# Side-chain requirements of a minibinder against a Porphyromonas thioesterase

The target is a thioesterase from Porphyromonas, or possibly one domain of it: MAPKSYLYISPTLIVRDYECDIQGVVNHANYLHYMEHARHQFLRIIGDSFSSKHGEGFDMFVTHAELDYHRSLRSDDTFVIGVTIDRKGPLLVVDEDVIRESDGVVVCSGRVHVAGVQDGRLTRGEYFDILMDYCDKHLKPLPFPCPSH

The starting design is a minibinder of 93 residues: MKKKSIKEVVEELEKYGFEVFAEQFGVVRLYHPKYGIMAVIGKDIQKKNAIEISNEDVRVFIWLRKGVKRNKEERKKFLEKIKELLEEEVKNN

In silico complex, binder last:
Amino acid sequence: MAPKSYLYISPTLIVRDYECDIQGVVNHANYLHYMEHARHQFLRIIGDSFSSKHGEGFDMFVTHAELDYHRSLRSDDTFVIGVTIDRKGPLLVVDEDVIRESDGVVVCSGRVHVAGVQDGRLTRGEYFDILMDYCDKHLKPLPFPCPSH
Amino acid sequence: MKKKSIKEVVEELEKYGFEVFAEQFGVVRLYHPKYGIMAVIGKDIQKKNAIEISNEDVRVFIWLRKGVKRNKEERKKFLEKIKELLEEEVKNN
Repeated sequence: MAPKSYLYISPTLIVRDYECDIQGVVNHANYLHYMEHARHQFLRIIGDSFSSKHGEGFDMFVTHAELDYHRSLRSDDTFVIGVTIDRKGPLLVVDEDVIRESDGVVVCSGRVHVAGVQDGRLTRGEYFDILMDYCDKHLKPLPFPCPSH
Repeated sequence: MKKKSIKEVVEELEKYGFEVFAEQFGVVRLYHPKYGIMAVIGKDIQKKNAIEISNEDVRVFIWLRKGVKRNKEERKKFLEKIKELLEEEVKNN
């Protein structure tokens, strides 16, 4: 398999007991919460870094989400989220892999479409173009966060 | 002695055979390929099931990578050696 790389890798996150179902594994809905947390963290960092005013009056919201569940996380497991971004017409497409730190297994793969609204009106993604240009110029792709043996 | 920066801790670990494989937004991830030991260094980071060595400016977590089938006893001894090194470099002074 080709090595996967990411634009952003989240800090370590820890599964909490209350996020698990009666079988002792993370409930499927909580993966959306993990992904949203990492996505917001990334977008905030980038927004703060290149423009304090580019995002004024600008709102983002998810219009579509897809998840594939491959493996389970259990209480006290730790994980990171690898983020990549792309464009689809006026939308930003954000791919988010949930990666178990102990063994580097991708436990869940997510994809969301994000729409932009500027001063109450849908945009054609001009802010996303600025965001991606900043990323292309200032960020290097990170390798998969669990090296091969 | 002065408190070590993230860069200085990284340089010390590199002397002992760790290799940086990822660095972004003040978080540095390292791997020791001979002993299969993972490390992560940052300011506001967390981890579980790892040895933590921290001061007010830097947090360091080290652990044995799961699934490595090499000599486990040598790996544990080396991990303990690195823990002692980091305690001297991070916590002392």

All structures and outcomes described here are computational predictions, and none has been measured in an experiment.

The starting design covers a site of mixed chemistry. The target's strands and loops present exposed backbone between L7 and I14, the acidic side chains of D76 and E101, and a proline-rich tail from L142 onward. Each variant is built on, and compared with, the best design so far, called the baseline.

## The proline-rich tail and the exposed backbone

The first variant changes binder F to Q at position 21, V to L at position 60 and R to D at position 65. F21, on the first strand, rests against target P145 and P147, while V60 has no stable target contact. The loop residue R65 touches target C146 and H149 and hydrogen-bonds to the P147 backbone. The combination is predicted to be damaging. No reliable binding pose emerges, perhaps because glutamine cannot cover prolines as an aromatic ring does, or because aspartate cannot donate arginine's hydrogen bond.

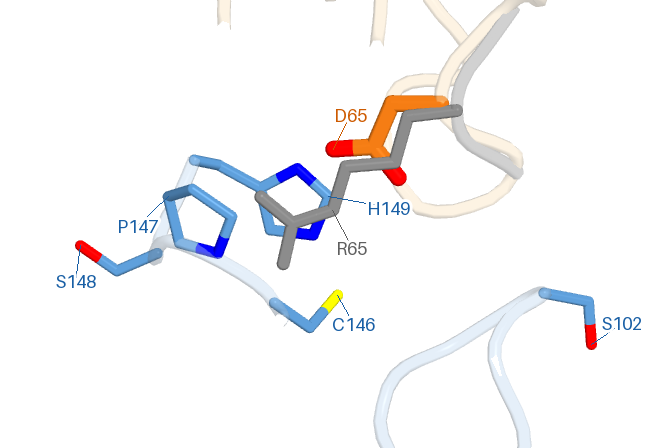
R to D at position 65 is overlaid on the baseline pose, with the old side chain gray, the new one orange and target residues, including C146, P147 and H149, blue. Dashes in these pictures mark polar contacts in a single prediction; the discussion ignores those that don't recur across predictions.

The next replacements are F to Y at position 21, facing those prolines, and R to Q at position 29. From the binder's second strand, R29 hydrogen-bonds to the backbone of target S10 and forms a salt bridge with E101. This pair is also predicted to be damaging, and the binder's placement becomes uncertain. Losing the charge opposite E101 is a plausible cause, although the added hydroxyl may contribute.

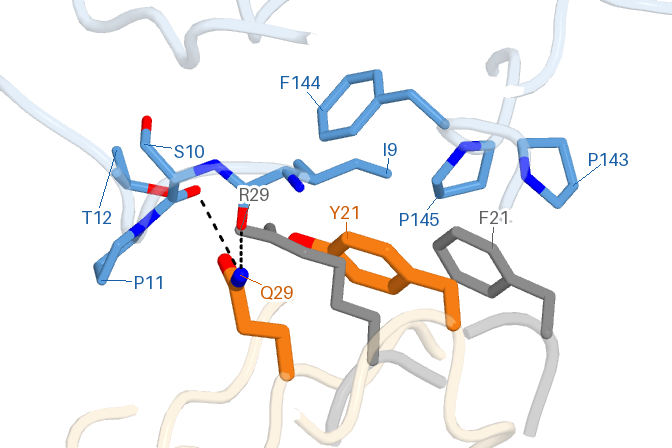
F to Y at position 21 and R to Q at position 29 appear with target S10, T12, F144 and P145.

In the binder's loops, Q to L at position 46 accompanies G to T at position 67. Q46 hydrogen-bonds to the backbone of target T12 and lies against I14, whereas G67 only grazes H149. The predicted effect is damaging, with no dependable pose. Leucine cannot make a side-chain hydrogen bond, and threonine may restrict a loop shape that glycine allows.

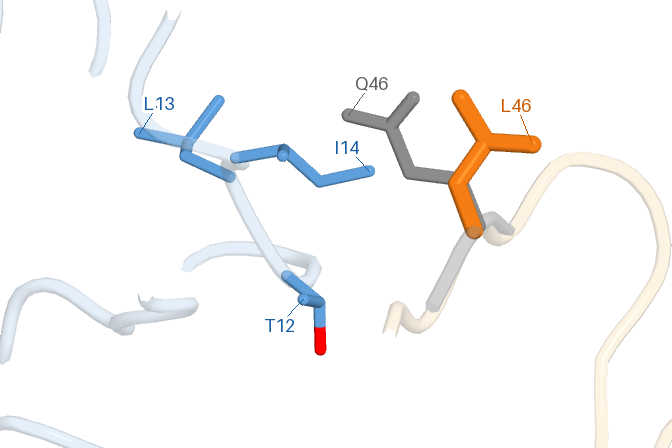
Q to L at position 46 is superimposed on the baseline pose near target T12, L13 and I14.

Another variant combines F to W at position 21, R to K at position 29 and K to T at position 47. F21 covers the tail prolines, R29 and K47 both pair with target E101, and K47 also hydrogen-bonds to target T78. Together the replacements are predicted to be damaging. The complex is too uncertain to distinguish the effect of a larger ring from that of altered charge pairing.

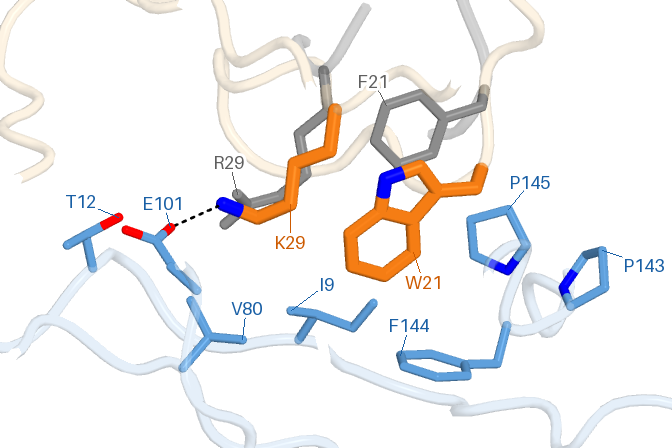
F to W at position 21 and R to K at position 29 are drawn with target I9, E101, F144 and P145.

Q to I at position 24 is then paired with K to R at position 48. Binder Q24 hydrogen-bonds to the backbone of target L7 and touches Y8 and L142, while binder K48 meets target I14 and forms a salt bridge with D76. The result is predicted to be damaging, and the pose is unresolved. Since arginine preserves the charge, suspicion falls on the lost glutamine amide, though it is not tested alone.

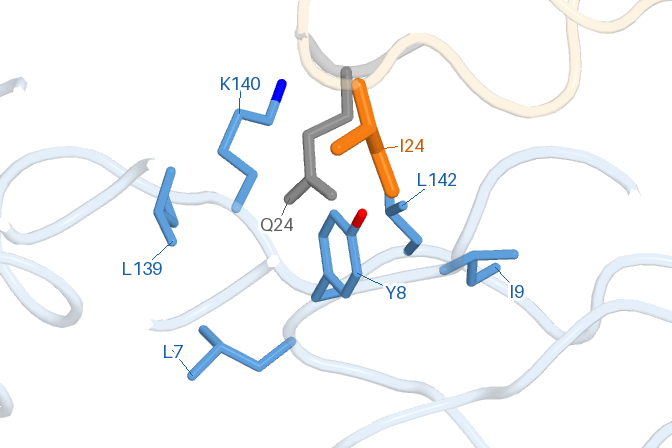
Q to I at position 24 is laid over the baseline pose beside target L7, Y8 and L142.

## The acidic residues and their surroundings

K to R at position 48 next appears with R to Q at position 65. In the baseline, K48 contacts target I14 and D76, and R65 reaches the end of the tail. This variant is predicted to be strongly advantageous, and both replacements are carried forward. R48 keeps the I14 contact and D76 salt bridge and adds target T78. Q65 lies against target D103 and P147 and hydrogen-bonds to the D103 backbone. Elsewhere, binder F21 and M38 leave P147, while F21 gains target F144, A22 gains L142, and R29 hydrogen-bonds to T12. The binder seems to settle into a better fit, for which neither replacement can take sole credit.

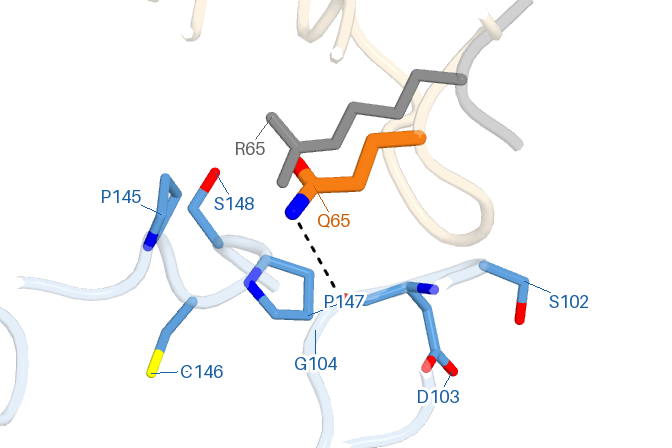
R to Q at position 65 is shown with target S102, D103, C146 and P147.

On this baseline, M to F at position 38 is combined with K to N at position 47. M38, on the binder's third strand, touches target F144 and P145, and K47 links target T78 and E101. The pair is predicted to be severely damaging. No trustworthy pose remains, so the lost charge and the more rigid side chain are only candidate causes.

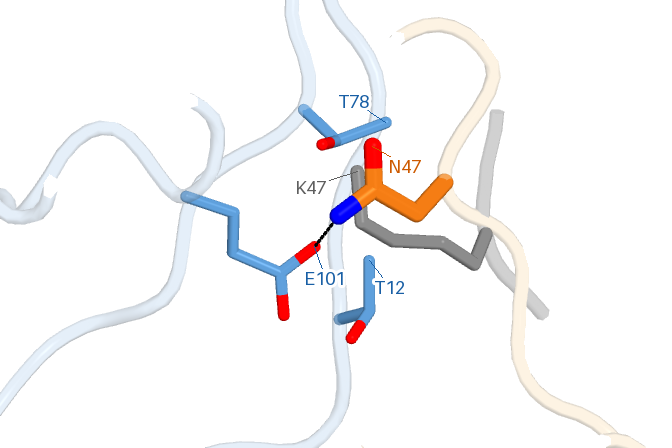
K to N at position 47 appears beside target T12, T78 and E101.

The following variant carries F to W at position 21, Q to D at position 46 and K to E at position 66. F21 now spans target P143 to P145, Q46 engages T12 and I14, and K66 shares a backbone hydrogen bond with S102. A strongly damaging effect is predicted. W21 trades target P143 for I9, D46 merely brushes its former partners, and binder M38 loses F144, although E66 adds a hydrogen bond to S102. The lost contacts may be responsible, as may the extra negative charge near an acidic surface.

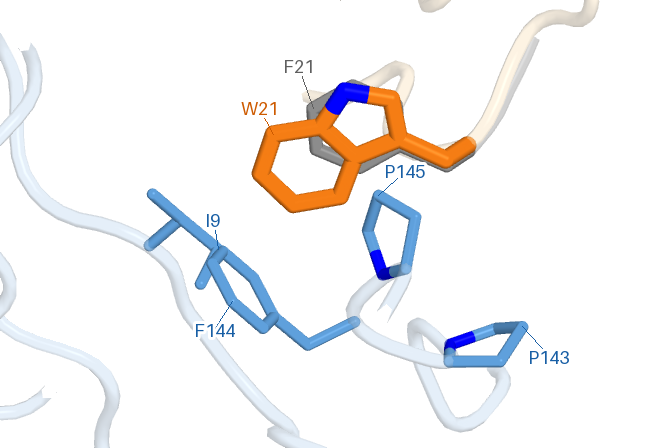
F to W at position 21 is drawn among target I9, P143, F144 and P145.

K to N at position 47 returns alongside E to K at position 84. K47 contacts target T78 and E101, whereas E84, in the binder's second helix, has no lasting target contact. This too is predicted to be severely damaging, leaving the pose undefined. Positive charge added away from the interface apparently does not compensate for the change at position 47 in this background.

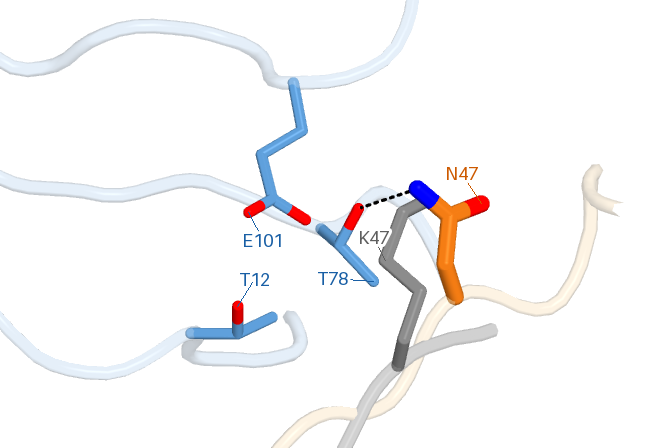
Target T12, T78 and E101 surround K to N at position 47.

Next come F to D at position 21, Q to R at position 24 and R to K at position 48. On the target, F21 covers P143 to P145, Q24 meets L7, Y8 and L142, and R48 meets I14, D76 and T78. The set is predicted to be highly damaging and yields no credible pose. Aspartate is probably a poor partner for the nonpolar tail, but the other replacements may share the blame.

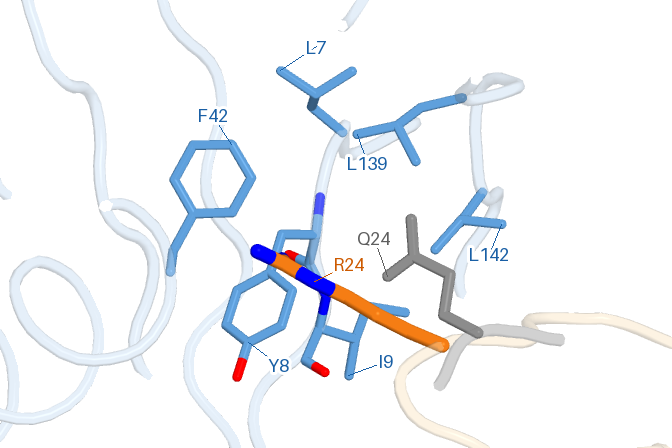
Q to R at position 24 is overlaid on the baseline pose near target L7, Y8 and L142.

A further variant joins M to F at position 38, I to V at position 45 and K to N at position 47. M38 touches target F144 and P145, K47 engages T78 and E101, and the binder's own I45, in a loop, has no persistent target contact. The combination is predicted to be advantageous and becomes the baseline. F38 rests on P145 and N47 hydrogen-bonds to E101, while binder Q24 loses L142 and Q46 loses both I14 and its bond to the T12 backbone.

Only V45 separates this variant from the severely damaging pair at positions 38 and 47, so it makes the difference in this background. The contacts do not explain why, although a smaller side chain might let the loop settle differently.

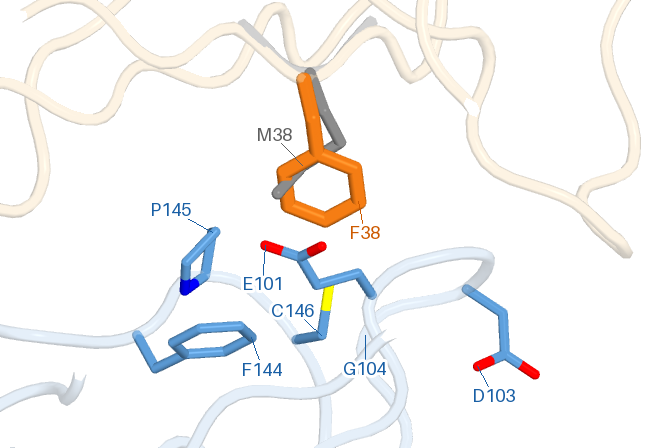
M to F at position 38 is shown with target D103, G104, F144 and P145.

## The nonpolar patches and the surface around T12

F to Q at position 21 is now tried with R to N at position 29. F21 lies on target F144 and P145, and R29 contacts I9, the S10 backbone and E101. The prediction is that this is severely damaging. The binder cannot be placed reliably, plausibly because an aromatic contact and a salt bridge disappear together.

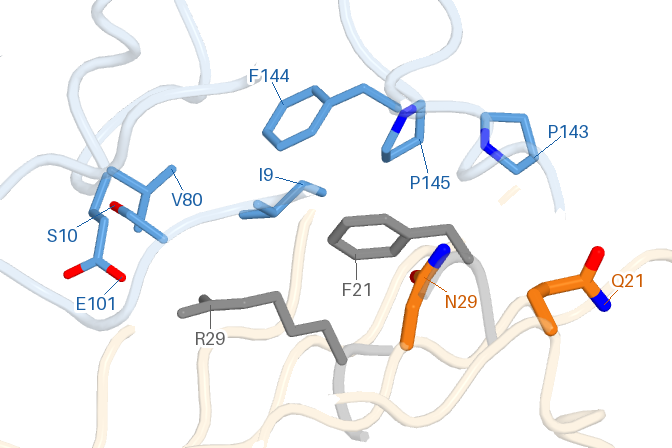
R to N at position 29 and F to Q at position 21 are superimposed on the baseline pose near target S10, E101, F144 and P145.

Along the binder's first strand and adjoining loop, a variant introduces F to Y at position 21, Q to N at position 24 and F to Y at position 25. F21 meets the tail, Q24 bonds to the backbone of target L7, and F25 nestles against target Y8, I45 and L139. Though conservative, these replacements are predicted to be strongly damaging, with no clear pose. Hydroxyls may be costly to bury against nonpolar residues, and asparagine may be too short to reach L7.

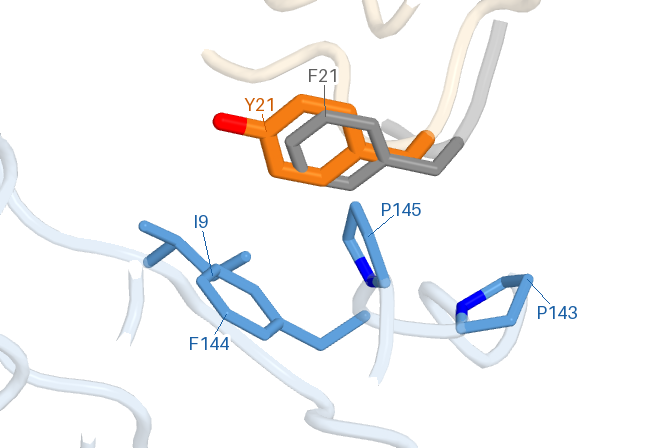
F to Y at position 21 appears with target I9, P143, F144 and P145.

N to S at position 47 is then combined with E to L at position 89. N47 hydrogen-bonds to target E101, and E89, in the binder's second helix, makes no regular contact with the target. The pair is predicted to be advantageous, and both enter the baseline. S47 keeps the E101 bond, L89 stays off the interface, and binder Q46 regains its packing against T12 and I14 and its bond to the T12 backbone. Serine may give its neighbour more room, although a contribution from L89 cannot be excluded.

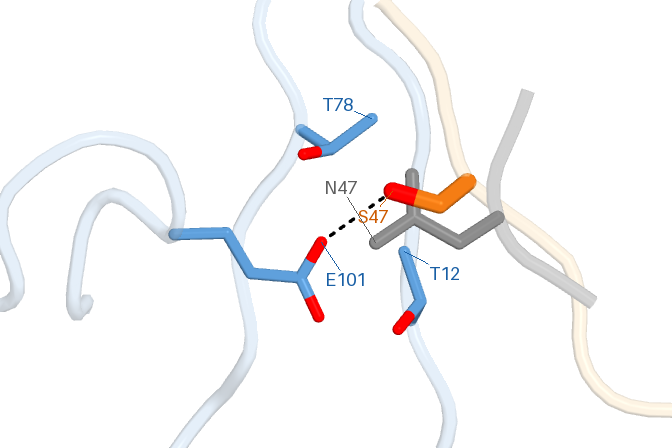
N to S at position 47 is drawn beside target T12, T78 and E101.

Another set comprises Q to W at position 24, P to I at position 33 and W to L at position 63. Q24 engages target L7 and Y8, and the loop residue P33 has no stable target partner. W63, on the binder's fifth strand, hydrogen-bonds to the backbone of target E101 and leans on E101 and S102. The outcome is predicted to be highly damaging, without a dependable pose. Losing bonds to the target backbone is a likely reason, and removing proline could also disturb the binder's fold.

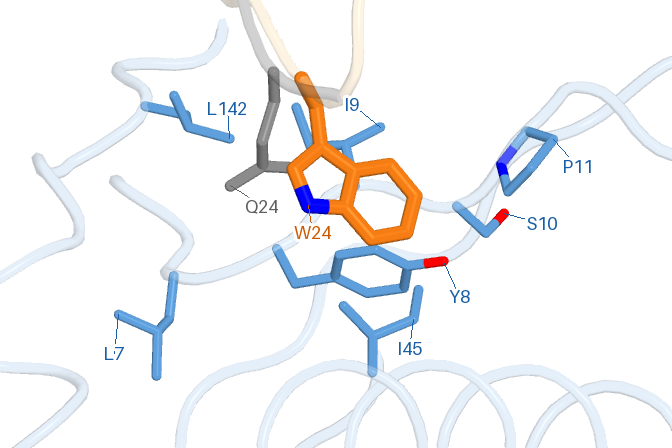
Q to W at position 24 is laid over the baseline pose with target L7, Y8, I45 and L142.

F to W at position 21 is also examined with Y to F at position 31 and Q to T at position 46. F21 spans target P143 to P145, Y31 touches P145, and Q46 holds T12 and I14. This variant is predicted to be damaging. F31 keeps P145 and binder F38 gains target D103, but W21 loses P143, and T46 retains only the bond from its own backbone to T12. The reduced contact at positions 21 and 46 is the likeliest explanation.

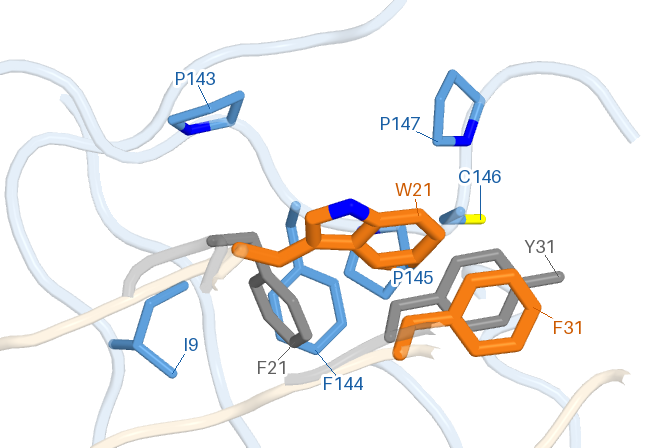
F to W at position 21 and Y to F at position 31 are shown with target P143, F144, P145 and P147.

## The interface as a whole

The best design overall has this sequence: MKKKSIKEVVEELEKYGFEVFAEQFGVVRLYHPKYGIFAVIGKDVQSRNAIEISNEDVRVFIWLQKGVKRNKEERKKFLEKIKELLEELVKNN

It differs from the start by F38, V45, S47, R48, Q65 and L89, which together are predicted to be strongly advantageous.

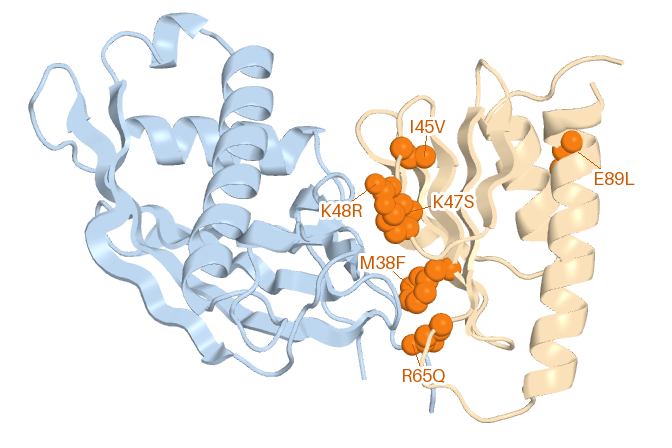
The final complex shows the target in pale blue, the binder in pale orange and the side chains that differ from the start as orange spheres.

The predictions favor a binder that lays aromatic rings on the target's nonpolar surfaces, with F21, Y31 and F38 around target P145 and F25 against target Y8 and I45. They also favor hydrogen bonds to exposed target backbone, from binder Q24 to L7, Q46 to T12, W63 to E101, Q65 to D103 and the K66 main chain to S102. Arginine suits position 29, opposite target E101, and position 48, against target I14 and T78. Position 47 can give up its charge for a small hydrogen-bonding side chain, though this is favored only in designs that also carry F38 and V45.

The predictions disfavor variants that replace F21, even with another aromatic residue, remove the glutamines at positions 24 and 46, replace R29, or add acidic side chains at the interface. Because these replacements always come with others, each warning is an inference from combinations.